Engineer: The target is chorismate mutase from Trifolieae: MAISRRIHYGKFVAEAKFRESPRDYEPLIRAKDRKALLKLLTSKNVEEIVVKRVEKKAMVFGQEVSLDHDVKGNYKVDPAIVSRLYKKWIIPMTKNVELEYLLRRLD

The starting minibinder is: GKEKEFEKFAINSDRRVRKKMTKELIKELEKKKPLSKKDKKKIEKFVKKLMKLFGEEPAEDYAPSSELKKIEKELDN

Structure prediction before any mutation:
């Protein structure tokens, strides 16, 4: 069974975050405080950097996805839509994977 | 056990998000013009590629690559 690369690195990112600040994470994990853990896992500045990088790469991928008969070289897939959907779906999914890992980290 | 529960959650989440992103992207693009079945398959492949390519790179924005590789070695042993 193939495991998503996002899931793979989400586990390791969560472990790295825990090791950086174990005194902040341990009480929240033991309390099963999902909201507080998600808040602690959230780095808005990093998320903005990631969204901008995704948008820049979507400019390249959008050009590579040739939808039928658009010969003018316009982006077939709007990079801004791609980055918005990434922020809406992938970033929260990754944080939920990090959360589920942390909830199980302390046995 | 708990590791199997985590893996199941992660696999199901990835699959659900990929399907939702594909559906929403098609819906946004169809606002301008109808898409053929061939175009919809191209968009599906695009979303799969997008999720693959951003697997490792965003992780390095959150933690140094050397730290992530060290942790990977420790947890996989």
């Amino acid at each position: 069974m193939a495991i998503s690369r996002r899931i793979h690195y989400g586990k390791f990112v969560a472990e790295a975050k825990f090791r950086e600040s174990p005194r902040d994470y341990e009480p929240l994990i033991r309390a099963k405080d999902r909201k507080a853990l998600l808040k602690l896992l959230t780095s808005k500045n990093v998320e903005e950097i990631v969204v901008k990088r995704v948008e820049k790469k979507a400019m390249v991928f959008g050009q590579e996805v040739s939808l039928d008969h658009d010969v003018k070289g316009n982006y077939k897939v709007d990079p801004a839509i791609v980055s918005r959907l990434y922020k809406k779906w992938i970033i929260p999914m990754t944080k939920n994977v990090e959360l589920e890992y942390l909830l199980r980290r302390l046995d | 056990g708990k590791e199997k529960e985590f893996e199941k959650f992660a696999i199901n989440s990835d699959r659900r998000v990929r399907k939702k992103m594909t559906k929403e992207l098609i819906k946004e693009l169809e606002k301008k013009k109808p898409l053929s079945k061939k175009d919809k398959k191209k968009i599906e492949k695009f979303v799969k590629k997008l999720m693959k390519l951003f697997g490792e790179e965003p992780a390095e924005d959150y933690a140094p690559s050397s730290e992530l590789k060290k942790i990977e070695k420790e947890l996989d042993n």

Analyst: All structures and binding outcomes here are computed predictions, not assay measurements.

Engineer: Trial 1 changes the binder's K to R at position 33, F to Y at 46 and E to R at 67. What happens?

Analyst: Binder F46 rests against target F61, V65, V77 and V82, while K33 and E67 only graze the target. The mutations are predicted to be harmless, and the starting design remains the baseline. Binder R33 reaches target L67 and R67 pairs with target E20, but Y46 loses target F61 and V82, so gains and losses may cancel.

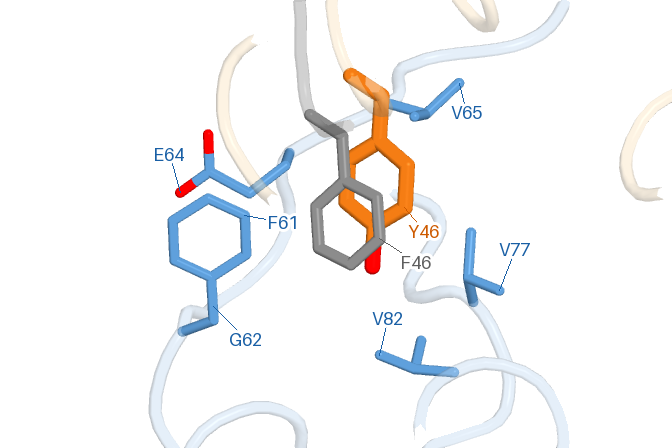
F to Y at position 46 near target F61, V65 and V77, with the old side chain gray, the new orange and target residues blue. In every panel, a dashed line is a polar contact in that particular model; some don't hold up in repeat predictions, and the text doesn't count them.

Engineer: What about trial 2: S to N at position 36, G to D at 55 and D to L at 61?

Analyst: Binder S36 and G55 make little or no contact, and D61 forms a salt bridge with target R53. The modelled interface holds level, so the baseline stays. L61 lies against target V50 and R53 without that bridge, while D55 forms one with target R6, perhaps compensating.

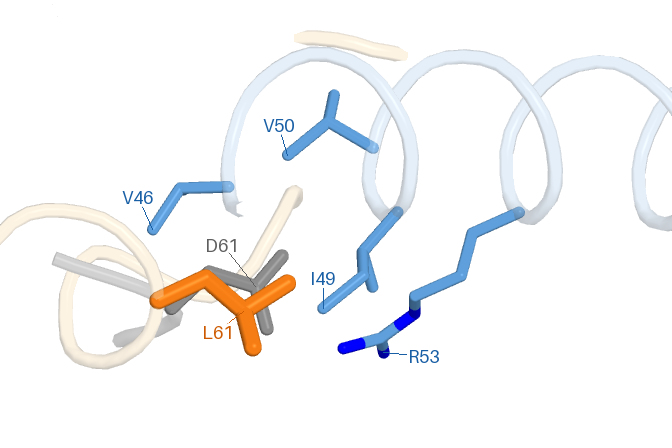
D to L at position 61, with target V50 and R53.

Engineer: Trial 3 tries D to Y at position 61, L to I at 68 and L to F at 75.

Analyst: Besides the D61 bridge, this involves binder L68 on target F12 and V13, and L75 on target K11, F12, E15 and Y101. The set is predicted to be tolerated but is not kept. Y61 hydrogen-bonds to target R53, I68 adds target Y9, and F75 keeps the same neighbours, suggesting these larger or reshaped side chains do equivalent work.

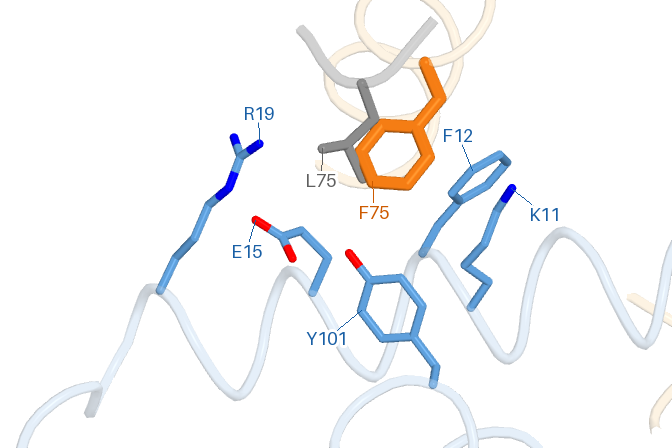
L to F at position 75, with target K11, F12 and Y101.

Engineer: And trial 4, with E to L at position 3, K to R at 42 and Y to F at 62?

Analyst: Binder E3 brushes target K11, K42 pairs with target D68, and Y62 sits on target V13, K17 and V46. The prediction hardly moves, and the baseline stands. L3 has no lasting contact, R42 preserves the salt bridge, and F62 keeps its packing, so the tyrosine hydroxyl seems dispensable.

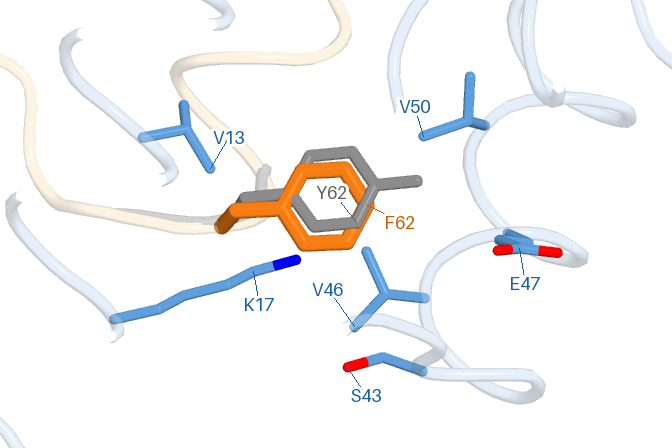
Y to F at position 62, with target V13, K17 and V46.

Engineer: Trial 5 brings L to E at position 53, G to S at 55 and I to L at 71.

Analyst: Of these, only binder I71 is well engaged, against target F12, E15, A16 and R19. The modelled interface is about as good as before, and nothing carries forward. E53 meets target F61 and S55 meets target R6, while L71 loses target E15, apparently an even trade.

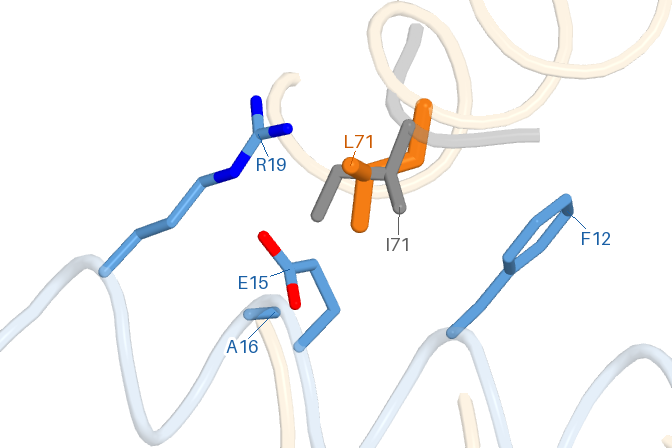
I to L at position 71, with target F12, E15, A16 and R19.

Engineer: Trial 6 uses just G to S at position 55 and I to L at 71.

Analyst: Again, binder G55 skims target R6 and Y9, and I71 covers the patch around target F12. The pair is predicted to be harmless, leaving the baseline in place. S55 touches target R6, and L71 keeps all of isoleucine's partners. Comparison with trial 5 suggests that the position 53 mutation matters little.

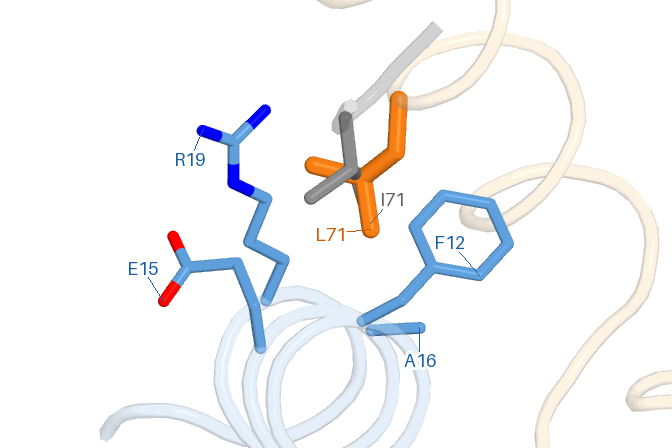
I to L at position 71, beside target F12, A16 and R19.

Engineer: How does trial 7 fare, with L to F at position 29 and G to S at 55?

Analyst: Binder L29 only just reaches target V77, and G55 is similarly marginal. The modelled interface neither improves nor deteriorates, so neither is adopted. F29 spreads across target V65, L67, Y75 and V77, while S55 stays peripheral. The contacts don't explain why this extra packing brings no benefit.

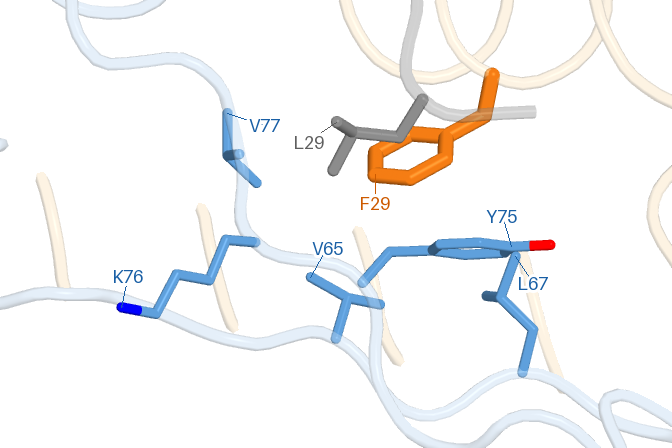
L to F at position 29, with target V65, L67, Y75 and V77.

Engineer: Trial 8 has S to N at position 36, F to M at 54 and E to D at 56.

Analyst: Binder S36 has no stable partner, F54 lies on target V54, K57 and Y86, and E56 on target Y9. These mutations are predicted to be tolerated, without displacing the baseline. N36 stays free, D56 pairs with target R5, and M54 keeps the ring's partners and adds target R53. Flexible methionine can probably fill the same space.

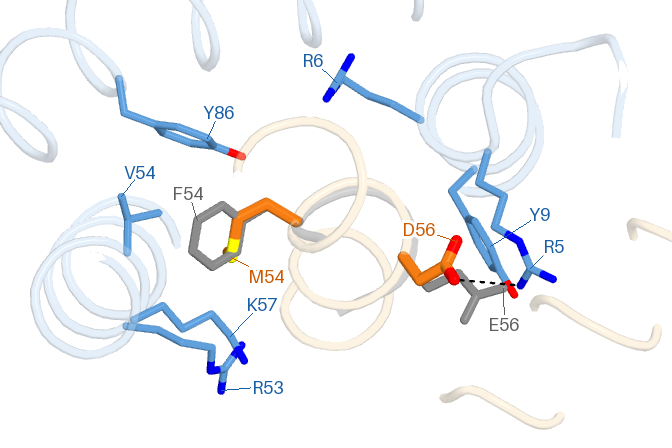
F to M at position 54 and E to D at 56, with target R5, Y9, K57 and Y86.

Engineer: Trial 9 combines K to R at position 52, E to K at 56 and P to Y at 58.

Analyst: Binder K52 lacks a regular contact, E56 touches target Y9, and P58 touches target V50. The modelled interface improves, and this becomes the baseline. R52 reaches target A2, K56 stays on target Y9, and Y58 spans target V50 and T94. Tyrosine may fill space that proline leaves empty, and removing proline may steady the helix, but no mutation is isolated.

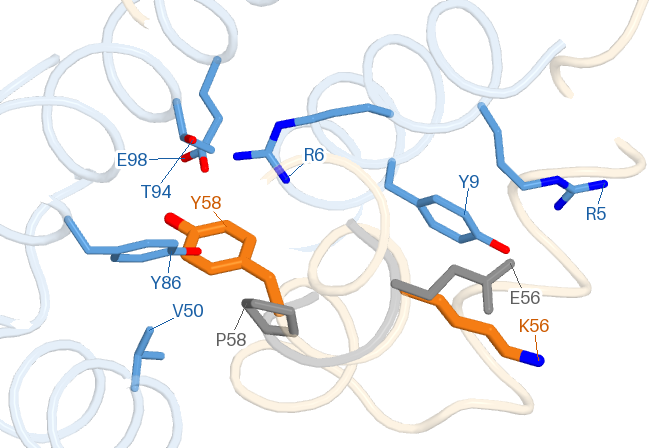
P to Y at position 58 and E to K at 56, with target Y9, V50 and T94.

Engineer: What follows in trial 10 from K to P at position 20, L to K at 25 and R to F at 52?

Analyst: Binder K20 leans on target W89, L25 on target V77 and L85, and R52 on target A2. The combination is predicted to be severely damaging and is discarded. No reliable binding arrangement emerges, so new contacts are unknown. Proline plausibly disrupts the first helix, while lysine would put charge against a hydrophobic patch.

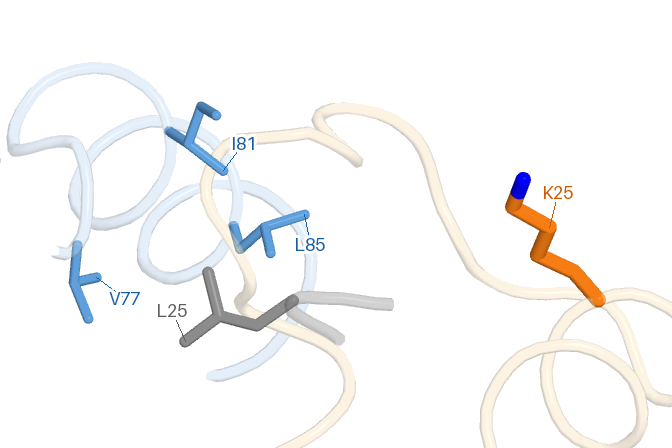
L to K at position 25, overlaid on the baseline pose, with target V77, I81 and L85.

Engineer: Trial 11 pairs E to L at position 3 with M to E at 21.

Analyst: In this baseline, binder E3 has a salt bridge with target K11, and M21 nestles against target L85 and I90. The modelled interface deteriorates, so both are dropped. L3 loses the bridge, and E21 places a carboxylate against those same hydrophobic residues. Burying that charge is the likely cost, though the lost bridge may contribute.

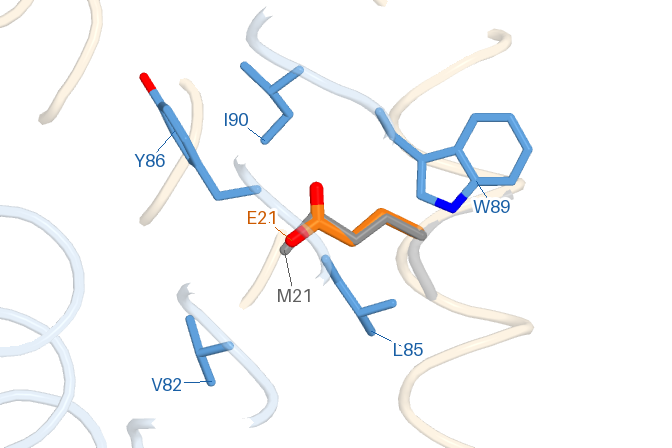
M to E at position 21, with target L85, W89 and I90.

Engineer: In trial 12, it's A to I at position 10, L to W at 29 and A to I at 59.

Analyst: Binder A10 contacts target I7 and V97, L29 now contacts target Y75 and V77, and A59 contacts target Y9. The set is predicted to be harmful, and the baseline stays. I10 trades target I7 for H8, W29 hydrogen-bonds to target Y75, and I59 adds target V13. Binder L25 and L50 lose some packing, so the added bulk may disturb the fit elsewhere.

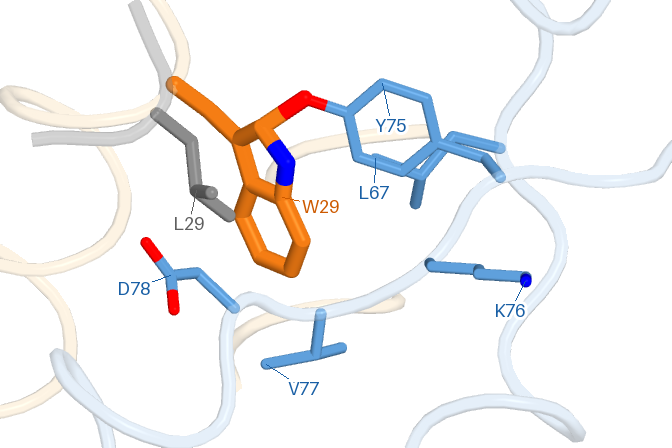
L to W at position 29, with target L67, Y75 and V77.

Engineer: What of trial 13: I to E at position 11, E to M at 57 and E to K at 67?

Analyst: Binder I11 touches target I7, E57 pairs with target K57, and E67 grazes target A16. The modelled interface holds steady, as does the baseline. E11 and K67 pack against the same partners, and M57 lies along target R53, V54 and K57, possibly replacing the salt bridge with comparable packing.

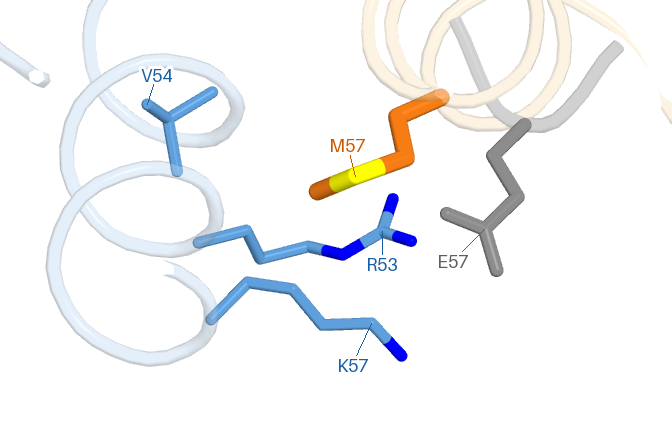
E to M at position 57, with target R53, V54 and K57.

Engineer: Trial 14 makes V to Y at position 17, E to A at 24 and L to F at 29.

Analyst: Binder V17 fits against target W89, I90 and M93, E24 bridges to target K88 and hydrogen-bonds to W89, and L29 meets target Y75 and V77. The mutations are predicted to be damaging and are left behind. Y17 loses target I90, A24 loses those polar bonds, and F29 adds target L67. Since F29 is tolerated in trial 7, on an earlier baseline, positions 17 and 24 are the likelier causes.

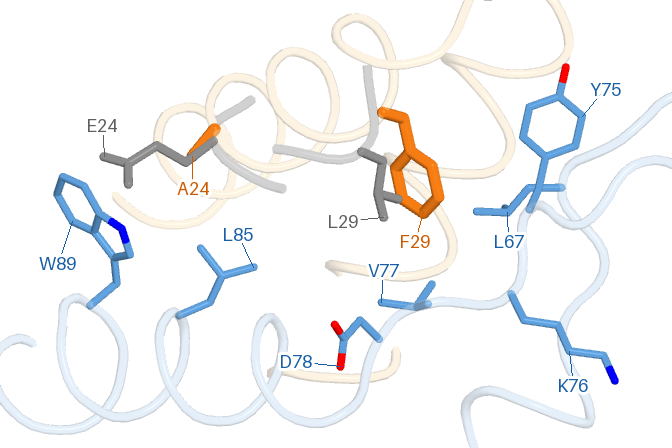
L to F at position 29 and E to A at 24, with target Y75, V77, L85 and W89.

Engineer: And trial 15, D to L at position 39 with F to M at 54?

Analyst: Binder D39 hydrogen-bonds to the backbone of target D68 but sits near its negative charge, while F54 lies on target V54, K57 and Y86. The pair is predicted to be advantageous and joins the baseline. The binder shifts, with L39 settling on target V65, V71 and Y75, and M54 adding target V50 and R53. Exchanging charge repulsion for hydrophobic packing may explain the gain. M54 appears in trial 8 without benefit, which points toward L39 but does not isolate it.

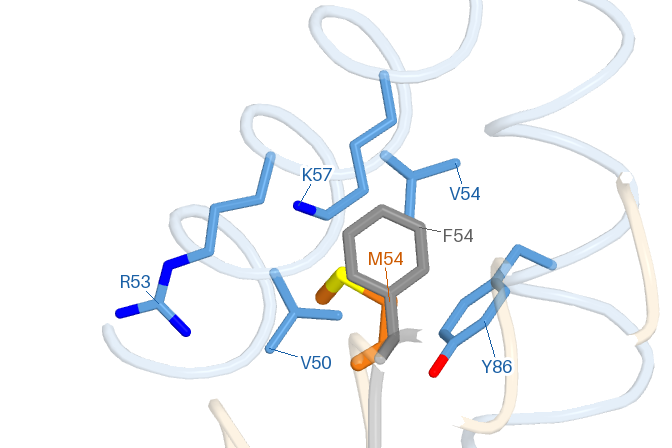
F to M at position 54, with target V50, R53, V54, K57 and Y86.

Engineer: Trial 16 introduces K to N at position 20, K to R at 33 and D to Y at 61.

Analyst: Binder K20 rests on target W89, K33 on target Y75, and D61 pairs with target R53. The modelled interface deteriorates, so the baseline is retained. In a shifted pose, N20 keeps target W89, R33 leaves target Y75 to pair with D68, and Y61 swaps its bridge for target V46, I49 and V50. R33 and Y61 are tolerated in earlier trials, so the cause may be N20 or their changed surroundings.

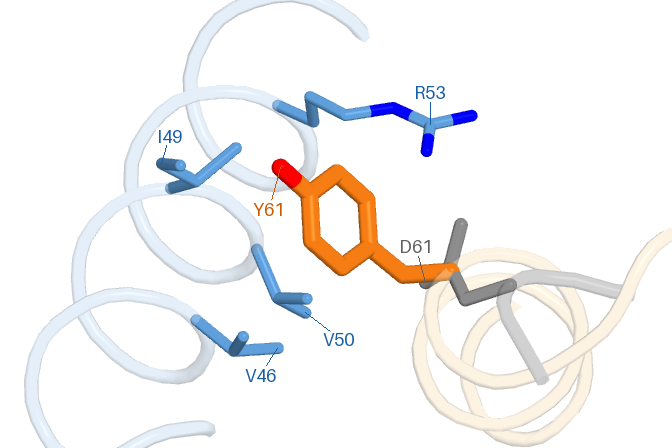
D to Y at position 61, with target V46, I49, V50 and R53.

Engineer: Which design comes out best?

Analyst: The trial 15 design, carrying L39, R52, M54, K56 and Y58, has a confidently modelled interface and is predicted to improve on the start: GKEKEFEKFAINSDRRVRKKMTKELIKELEKKKPLSKKLKKKIEKFVKKLMRLMGKEYAEDYAPSSELKKIEKELDN

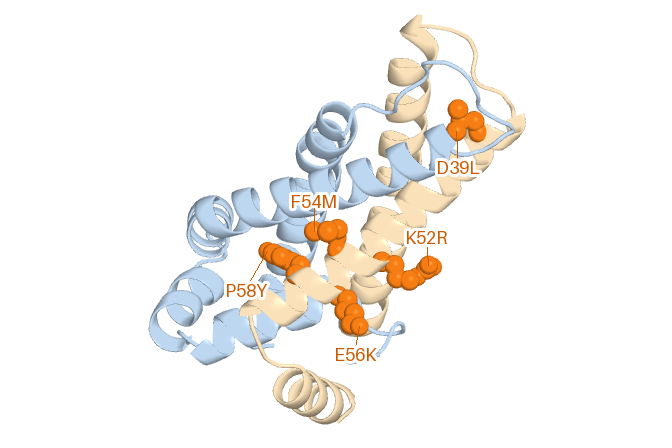
The whole final complex, with the target pale blue, the binder pale orange and side chains that differ from the start as orange spheres.

Engineer: What does this target want from a binder?

Analyst: The predictions favor hydrophobic packing edged with complementary charges. On the binder's first helix, F6 and F9 cover target V97, while V17, M21 and L25 follow the surface around target L85, I90 and M93. Acidic E24 and E28 pair with target K88 and R84.

On the second helix, binder F46 and L50 supply further packing. The favored combinations put leucine at 39 near target V65 and Y75, methionine at 54 against target V54 and Y86, and tyrosine at 58, which ends up hydrogen-bonded to target E98. Binder positions 62, 68, 71 and 75 accept similar hydrophobic side chains.

The combined mutations suggest avoiding proline within the first helix, charge at 21 or 25, loss of the acid at 24, and extra bulk at 10, 17 or 59. Added contacts alone do not ensure better predicted binding.